The starting design was a 67-residue minibinder of three helices, modelled against a MoaD/ThiS family protein from Nitrospiraceae.

Target: MIVTVKLFGMLKTQLHNESELKVPLDQGCRVDDLIAAIRLMNADVGDLLLKRKILVSVNHEVAHGETELTGTDEIALLPPFSGGSCTPGEMLAHVYR

Starting design: SREELRKELEEAARELLSQSSSEESYILIGRALGYIQAAEHFPEDDEDFEEQIKWILRLIRNFLRRQ

Modelled complex:
Amino acid sequence: MIVTVKLFGMLKTQLHNESELKVPLDQGCRVDDLIAAIRLMNADVGDLLLKRKILVSVNHEVAHGETELTGTDEIALLPPFSGGSCTPGEMLAHVYR
Amino acid sequence: SREELRKELEEAARELLSQSSSEESYILIGRALGYIQAAEHFPEDDEDFEEQIKWILRLIRNFLRRQ
């Protein structure tokens, strides 16, 4: 099975593709299997995926490692920015200002 | 426009805070806030960045629809 993965920002540079990456999944059909395949292509990107610093989207929903994939799924990787998560207090300050 | 997308992100984060307290909602709030903060540093004609904003907005809207 071959899946198509939409790439943004630094991920395009790190994986040497313009906006899409074709990934053959020979060993399984889950998001974890996709992450493993990407790790073989670029260890740094793979590590970010394992640390959950890159957001994995499947059909415009947040995906989990056990999410099953098909060849027609819309898969996207959204790169990290700075910061990571906020506390609830910080969220309220940004939202209600 | 960049300003319209920023306003949509702020509105989406506000809705997430008001309607959910799940792990997924906190991930999406954090991403929305990250894009809001980053918007001042990316050129307004950066299509890649604009598409990322639209992608995260769709993720948030789909999450809210499931609530």
């Amino acid at each position: 099975m071959i899946v198509t993965v939409k790439l943004f920002g630094m991920l395009k540079t790190q994986l040497h593709n313009e906006s899409e990456l074709k990934v053959p999944l020979d060993q399984g059909c889950r998001v974890d299997d996709l992450i493993a395949a990407i790790r073989l292509m670029n260890a740094d990107v793979g590590d970010l995926l394992l640390k959950r610093k890159i957001l994995v989207s499947v059909n415009h929903e947040v995906a989990h490692g056990e999410t099953e994939l098909t060849g027609t799924d819309e898969i996207a990787l959204l790169p990290p920015f700075s910061g990571g998560s906020c506390t609830p207090g910080e969220m309220l300050a940004h939202v209600y200002r | 426009s960049r300003e319209e997308l920023r306003k949509e992100l702020e509105e989406a984060a506000r809705e997430l805070l008001s309607q959910s307290s799940s792990e997924e909602s906190y991930i999406l709030i954090g991403r929305a806030l990250g894009y809001i903060q980053a918007a001042e540093h990316f050129p307004e004609d950066d299509e890649d960045f604009e598409e990322q904003i639209k992608w995260i907005l769709r993720l948030i809207r789909n999450f809210l629809r499931r609530q």

The binder's third helix lay across the target's strands and adjoining loops, from F8 and L78 to H60. Its second helix reached target L55, V62 and F81, and its first met the target helix around V95. All structures and binding effects here came from computation, not experiment. Each trial altered the best binder so far, called the baseline, and substitutions were carried forward only when the variant surpassed it.

Trial 1 changed R to D at position 6, E to D at 24 and L to F at 59. The arginine had sat near like-charged target R97, the glutamate against V62, and the leucine against S57, H60 and E61. Predicted binding was reduced. The phenylalanine added target L55 and L78, but binder W55 lost its hydrogen bond to target S57, perhaps through crowding.

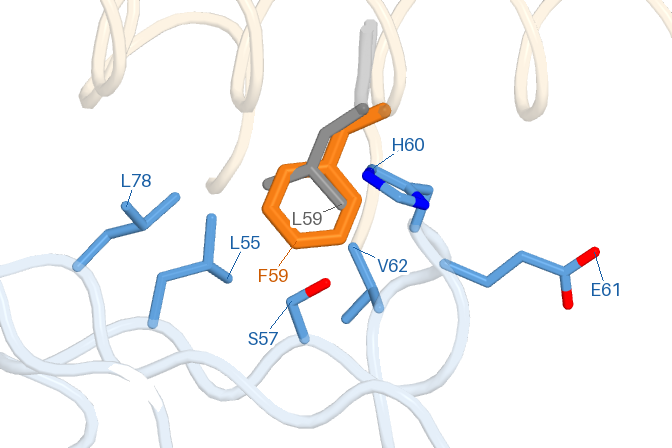
L to F at position 59, old side chain gray and new orange, with target residues including L55, S57 and H60 in blue. Only one of the repeated predictions is pictured each time, with dashes for its possible hydrogen bonds; the discussion ignores those that don't recur across predictions.

Trial 2 substituted I to L at position 27, which had grazed target L55, and W to Y at 55, which had covered F8, H60, A76 and L78 and hydrogen-bonded to S57. Predicted binding was essentially unchanged. The leucine settled against target L55, while tyrosine kept the packing and bonded to target E74 instead, apparently an even exchange of polar aromatics.

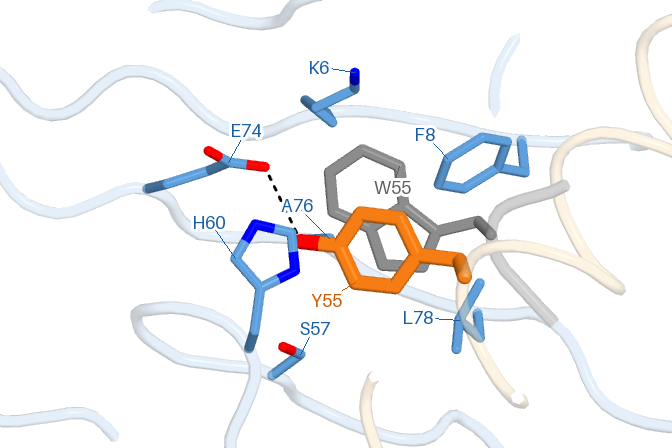
W to Y at position 55, with target F8, S57, E74 and L78.

Trial 3 made L to H at position 33, Q to W at 52 and I to Y at 56. The originals had respectively touched target C86 and M91; F8, L78 and P79; and, faintly, L55. The variant scored about level. Histidine hydrogen-bonded to target Y96, tryptophan reached F81 and tyrosine L78, but binder R31 and D48 lost bonds to the target backbone, possibly cancelling the gains.

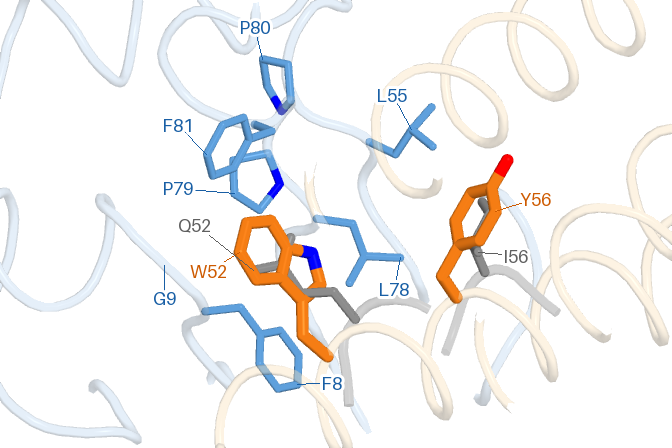
Q to W at position 52 and I to Y at 56, with target F8, L55, L78 and F81.

Trial 4 changed L to D at position 33, beside target C86 and M91; E to S at 51, salt-bridged to K6; and R to E at 58, hydrogen-bonded to H60. Predicted binding held roughly steady. The new residues still touched target M91, F8 and H60 respectively, and the lost polar links seemed dispensable, as they often are where water can compete.

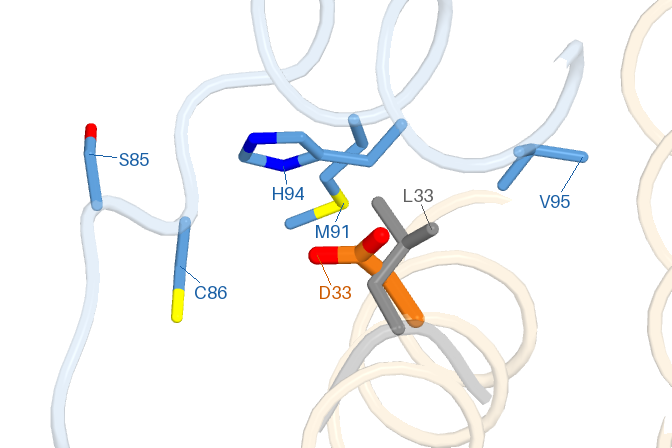
L to D at position 33, with target C86, M91 and H94.

Trial 5 substituted R to F at position 31, which had hydrogen-bonded to the target backbone at K53, L78 and P79, and W to L at 55, which had spanned F8, S57, H60, A76 and L78. The pair was predicted to strengthen binding and entered the baseline. Phenylalanine lay against target K53, I54, L55 and P80, leucine kept S57 and L78, and binder Y35 gained a bond to the target's P79 backbone. Nonpolar packing may have suited this patch better than arginine, which is costly to strip of water, though neither substitution was tested alone.

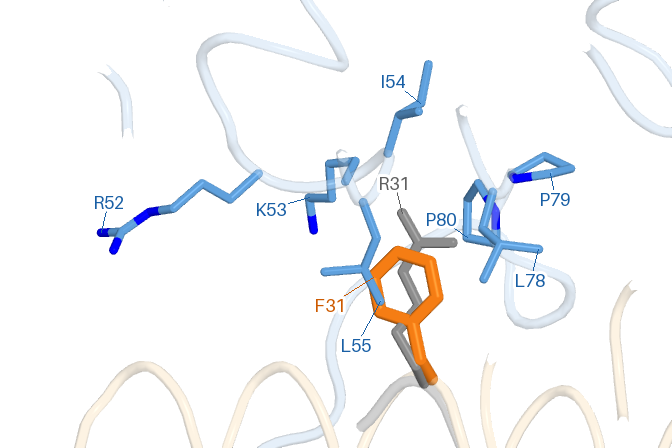
R to F at position 31, with target K53, I54, L55 and P80.

Trial 6 made L to K at position 17, Y to N at 26 and E to K at 51. The leucine had rested on target L92, V95 and Y96, the tyrosine on M91 and the glutamate on F8. The result was inferior by the score. Binder K51 still touched target F8, but the other two lost steady contact, suggesting that hydrophobic cover of the target helix mattered.

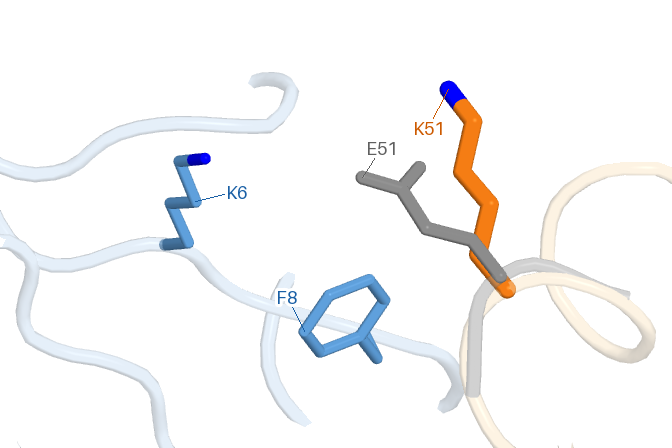
E to K at position 51, with target K6 and F8.

Trial 7 changed Q to M at position 52, against target F8 and L78, and L to I at 59, against target L55, S57 and H60 through V62. Predicted binding stayed about the same. Methionine added target P79 and F81, while isoleucine kept all but E61. Both probably fitted because they resembled their predecessors in size.

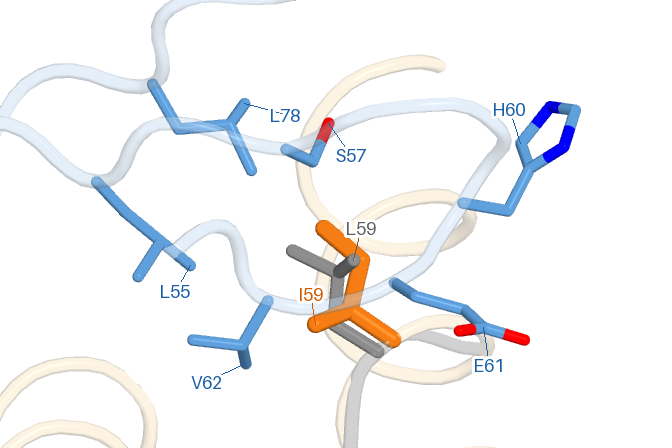
L to I at position 59, with target L55, S57, H60 and V62.

Trial 8 paired R to E at position 14, which had leaned on target V95, with Q to M at 52, over F8 and L78. The score showed no clear difference. Glutamate only brushed target V95, and methionine again reached P79 and F81, so its wider contact appeared to buy little.

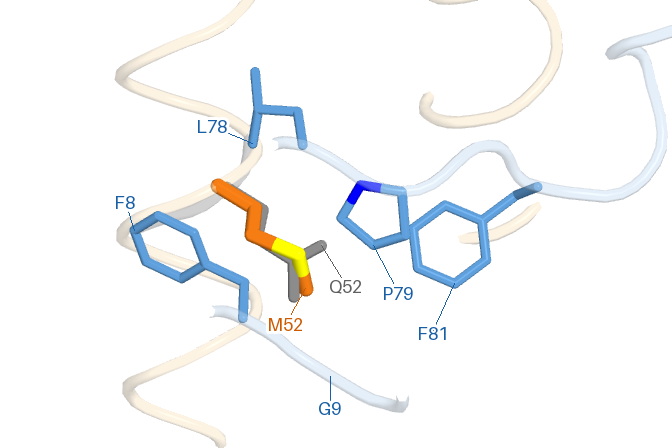
Q to M at position 52, with target F8, L78, P79 and F81.

Trial 9 substituted E to V at position 23, salt-bridged to target R52; I to R at 29, against M91; and L to F at 59, in the site around S57 and H60. Predicted binding was greatly reduced. Valine and arginine made no stable contact, and phenylalanine traded target E61 and V62 for L78. Lost charge pairing, lost packing and the ring's bulk could each have contributed.

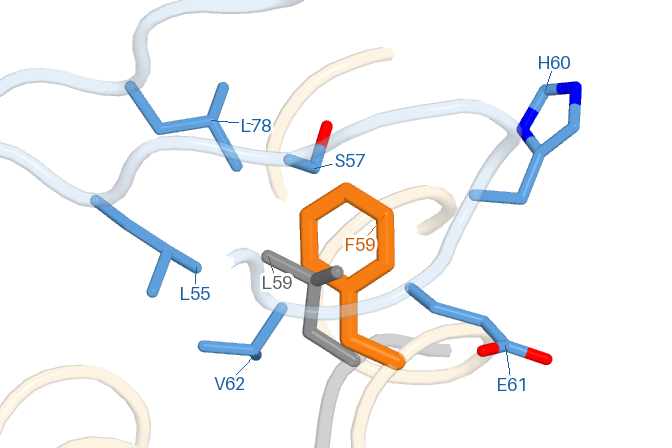
L to F at position 59, with target S57, E61, V62 and L78.

Trial 10 made A to Y at position 38, facing target F81, and D to Y at 48, which had touched F8, bonded to the G9 backbone and paired with K12. These were predicted to weaken binding sharply. Binder Y48 merely rested against target K12, without the polar links. Binder Y38 still met target F81, but may have displaced binder F42, which lost that contact.

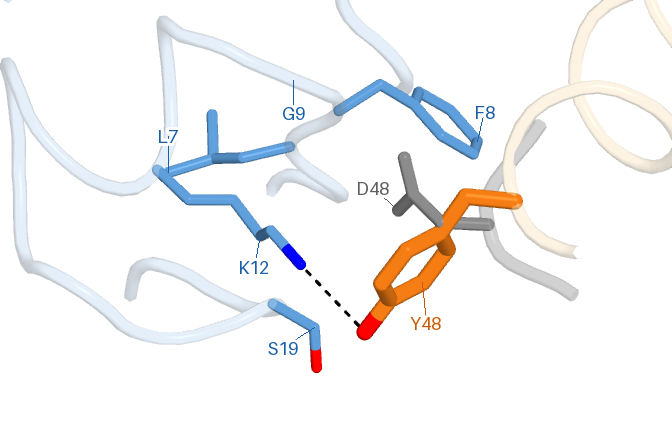
D to Y at position 48, with target F8, G9 and K12.

Trial 11 changed A to V at position 13, barely within reach of target V95, and Q to F at 52, on F8 and L78. The variant was far inferior by the score. Valine had no steady partner and phenylalanine added target P79, while the binder's second helix lost contacts with target R52, K53 and L55. The helices may have shifted, although bulk at 52 alone is a poor explanation, since trial 3 had tolerated tryptophan.

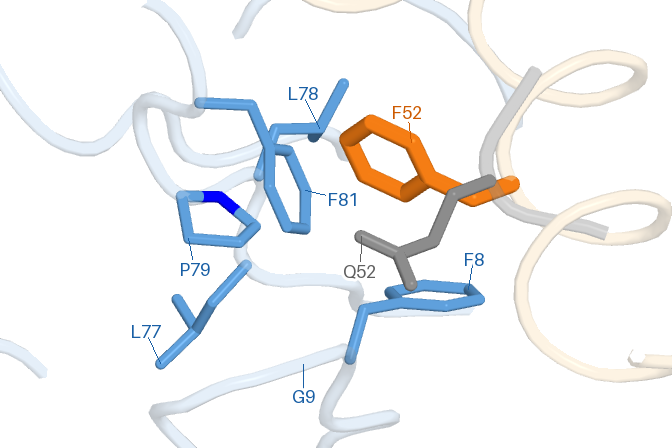
Q to F at position 52, with target F8, L78 and P79.

Trial 12 substituted R to N at position 14, next to target V95, and L to S at 55, next to S57 and L78. Predicted binding was reduced. Asparagine lost contact, and serine kept only target L78. Since loosening position 14 had been tolerated in trial 8, the likelier cause was a serine too small and polar to cover the strands.

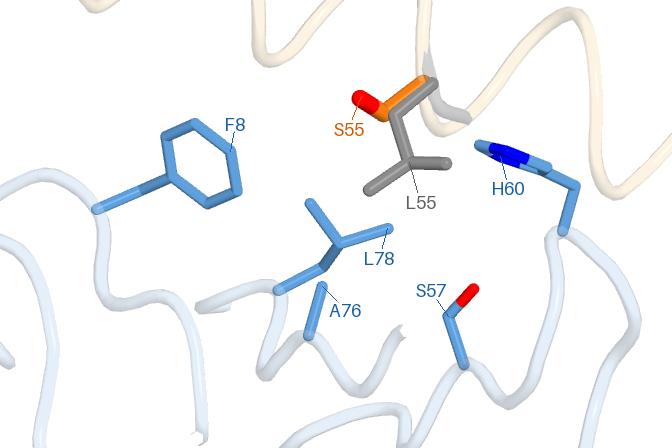
L to S at position 55, with target S57, H60 and L78.

Trial 13 made L to W at position 33, against target M91 and H94; Q to N at 52, against F8 and L78; and N to I at 62, hydrogen-bonded to the H60 backbone. By the score, this design was far inferior. It could not be placed reliably on the target, so no contacts explained the loss.

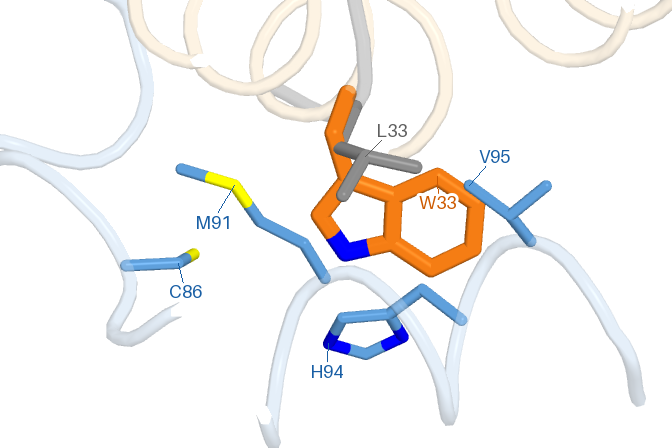
L to W at position 33, overlaid on the baseline's pose, with target M91 and H94.

Trial 14 changed L to M at position 33 and Q to T at 52, where the leucine had met target M91 and H94 and the glutamine F8 and L78. A large weakening of binding was predicted. Methionine moved to target V95, and threonine retained only L78. Short, branched threonine may have been the greater problem, as both it and binder D48 lost their packing against target F8.

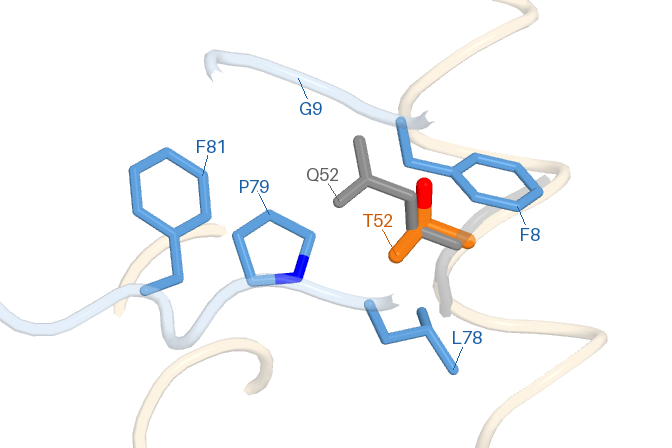
Q to T at position 52, with target F8 and L78.

Trial 15 combined F to L at position 49, on target F81, with L to W at 55, on S57 and L78. Predicted binding was reduced. Leucine still touched target F81, and tryptophan regained its broad footprint and S57 hydrogen bond. The contacts did not explain the decline.

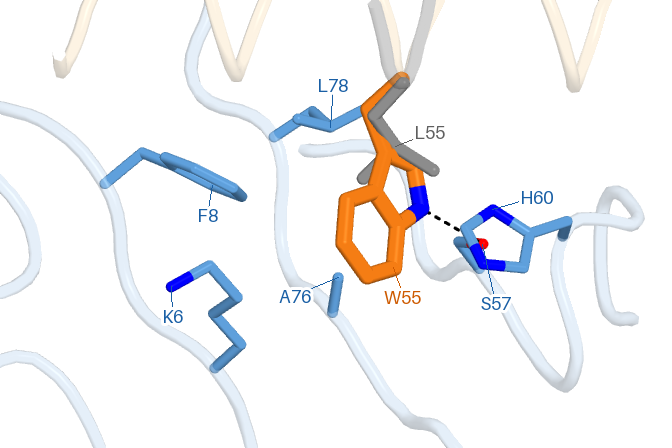
L to W at position 55, with target F8, S57, H60 and L78.

Trial 16 substituted E to R at position 3, which had no steady partner; E to D at 24, against target V62; and L to I at 59, in the site around S57 and H60. Predicted binding was improved, and all three joined the baseline. Arginine stayed unengaged, isoleucine packed as in trial 7, and aspartate formed a salt bridge with target R52 and a hydrogen bond with H64. Those links were the likeliest source of the gain, but seemed to depend on context, since the same aspartate had not formed them in trial 1.

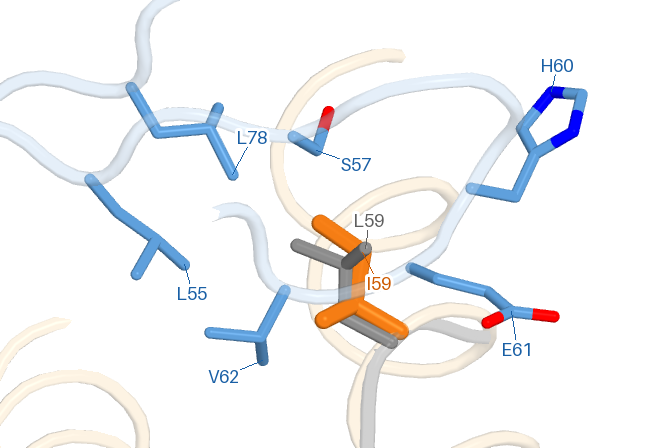
L to I at position 59, with target L55, S57, H60 and V62.

Trial 17 made D to Q at position 24, linked to target R52 and H64, and I to W at 59, amid target L55, S57, H60 and V62. The substitutions were predicted to weaken binding greatly. Glutamine touched only target V62, while tryptophan reached L78 and hydrogen-bonded to S57 and the H60 backbone. The new bonds apparently could not offset the lost charge pair, the added bulk, or both.

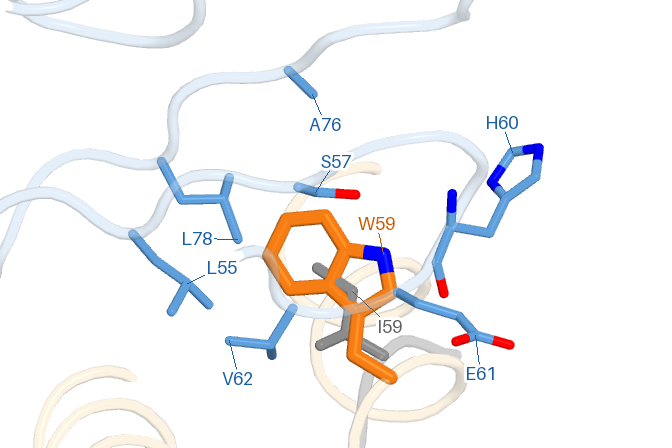
I to W at position 59, with target L55, S57, H60 and L78.

Trial 18 changed D to E at position 48, engaged with target F8, G9 and K12, and I to L at 56, against L78. Predicted binding was largely unchanged. Both kept their partners, suggesting that a longer side chain could serve at 48 if it remained acidic.

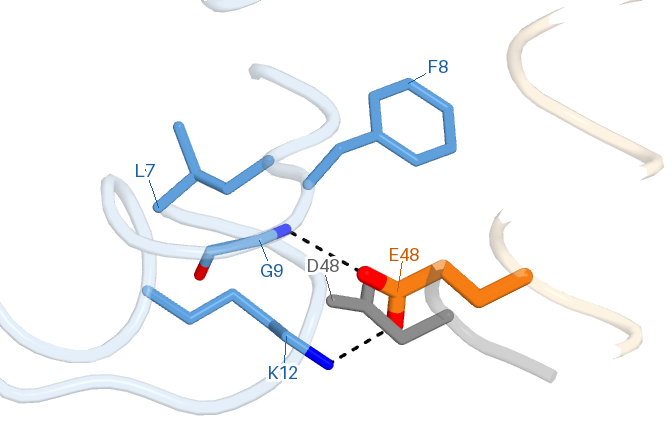
D to E at position 48, with target F8, G9 and K12.

Trial 19 substituted S to L at position 18, which had no stable contact, and D to I at 48, which had held target F8, G9 and K12. The variant was inferior by the score. Leucine found no partner and isoleucine only skimmed target F8, so losing the carboxylate's salt bridge and hydrogen bond was the probable cost.

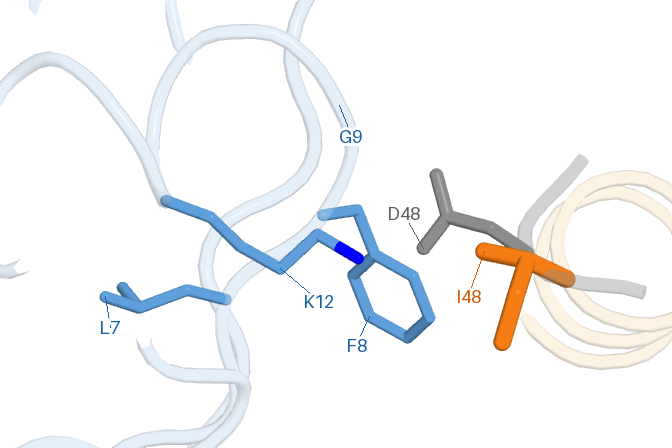
D to I at position 48, with target F8, G9 and K12.

The best design came from trial 16 and was far superior to the start by the score, with a confidently predicted interface. It carried E to R at position 3, E to D at 24, R to F at 31, W to L at 55 and L to I at 59.

Final design: SRRELRKELEEAARELLSQSSSEDSYILIGFALGYIQAAEHFPEDDEDFEEQIKLILRIIRNFLRRQ

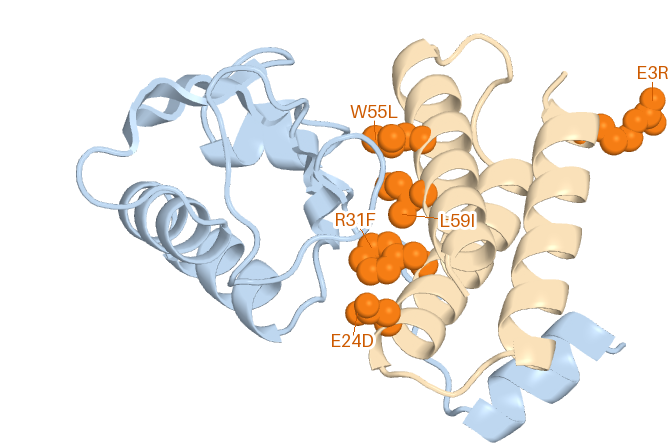
The final complex, target pale blue and binder pale orange, with side chains that differ from the start as orange spheres.

The predictions favored a hydrophobic centre with acidic residues at its edges, though grouped substitutions left individual roles inferred. On the binder, that meant phenylalanine at 31 against target K53 through L55 and P80, and medium aliphatic side chains at 55 and 59 over the target's strands and H60. Aspartate at 24 paired with target R52 and H64, either acid at 48 served G9 and K12, and flexible glutamine or methionine at 52 covered F8 and L78. Binder Y35, A38, F42 and F49 surrounded target F81, while binder L17, I29 and L33 covered the target helix from M91 to Y96.

The predictions disfavored variants with an aromatic at 59, no acid at 48, a shortened polar residue at 52 or 55, or a positive charge at 17 or 29. Larger side chains often touched more of this target without improving predicted binding, so fit appeared to matter more than reach.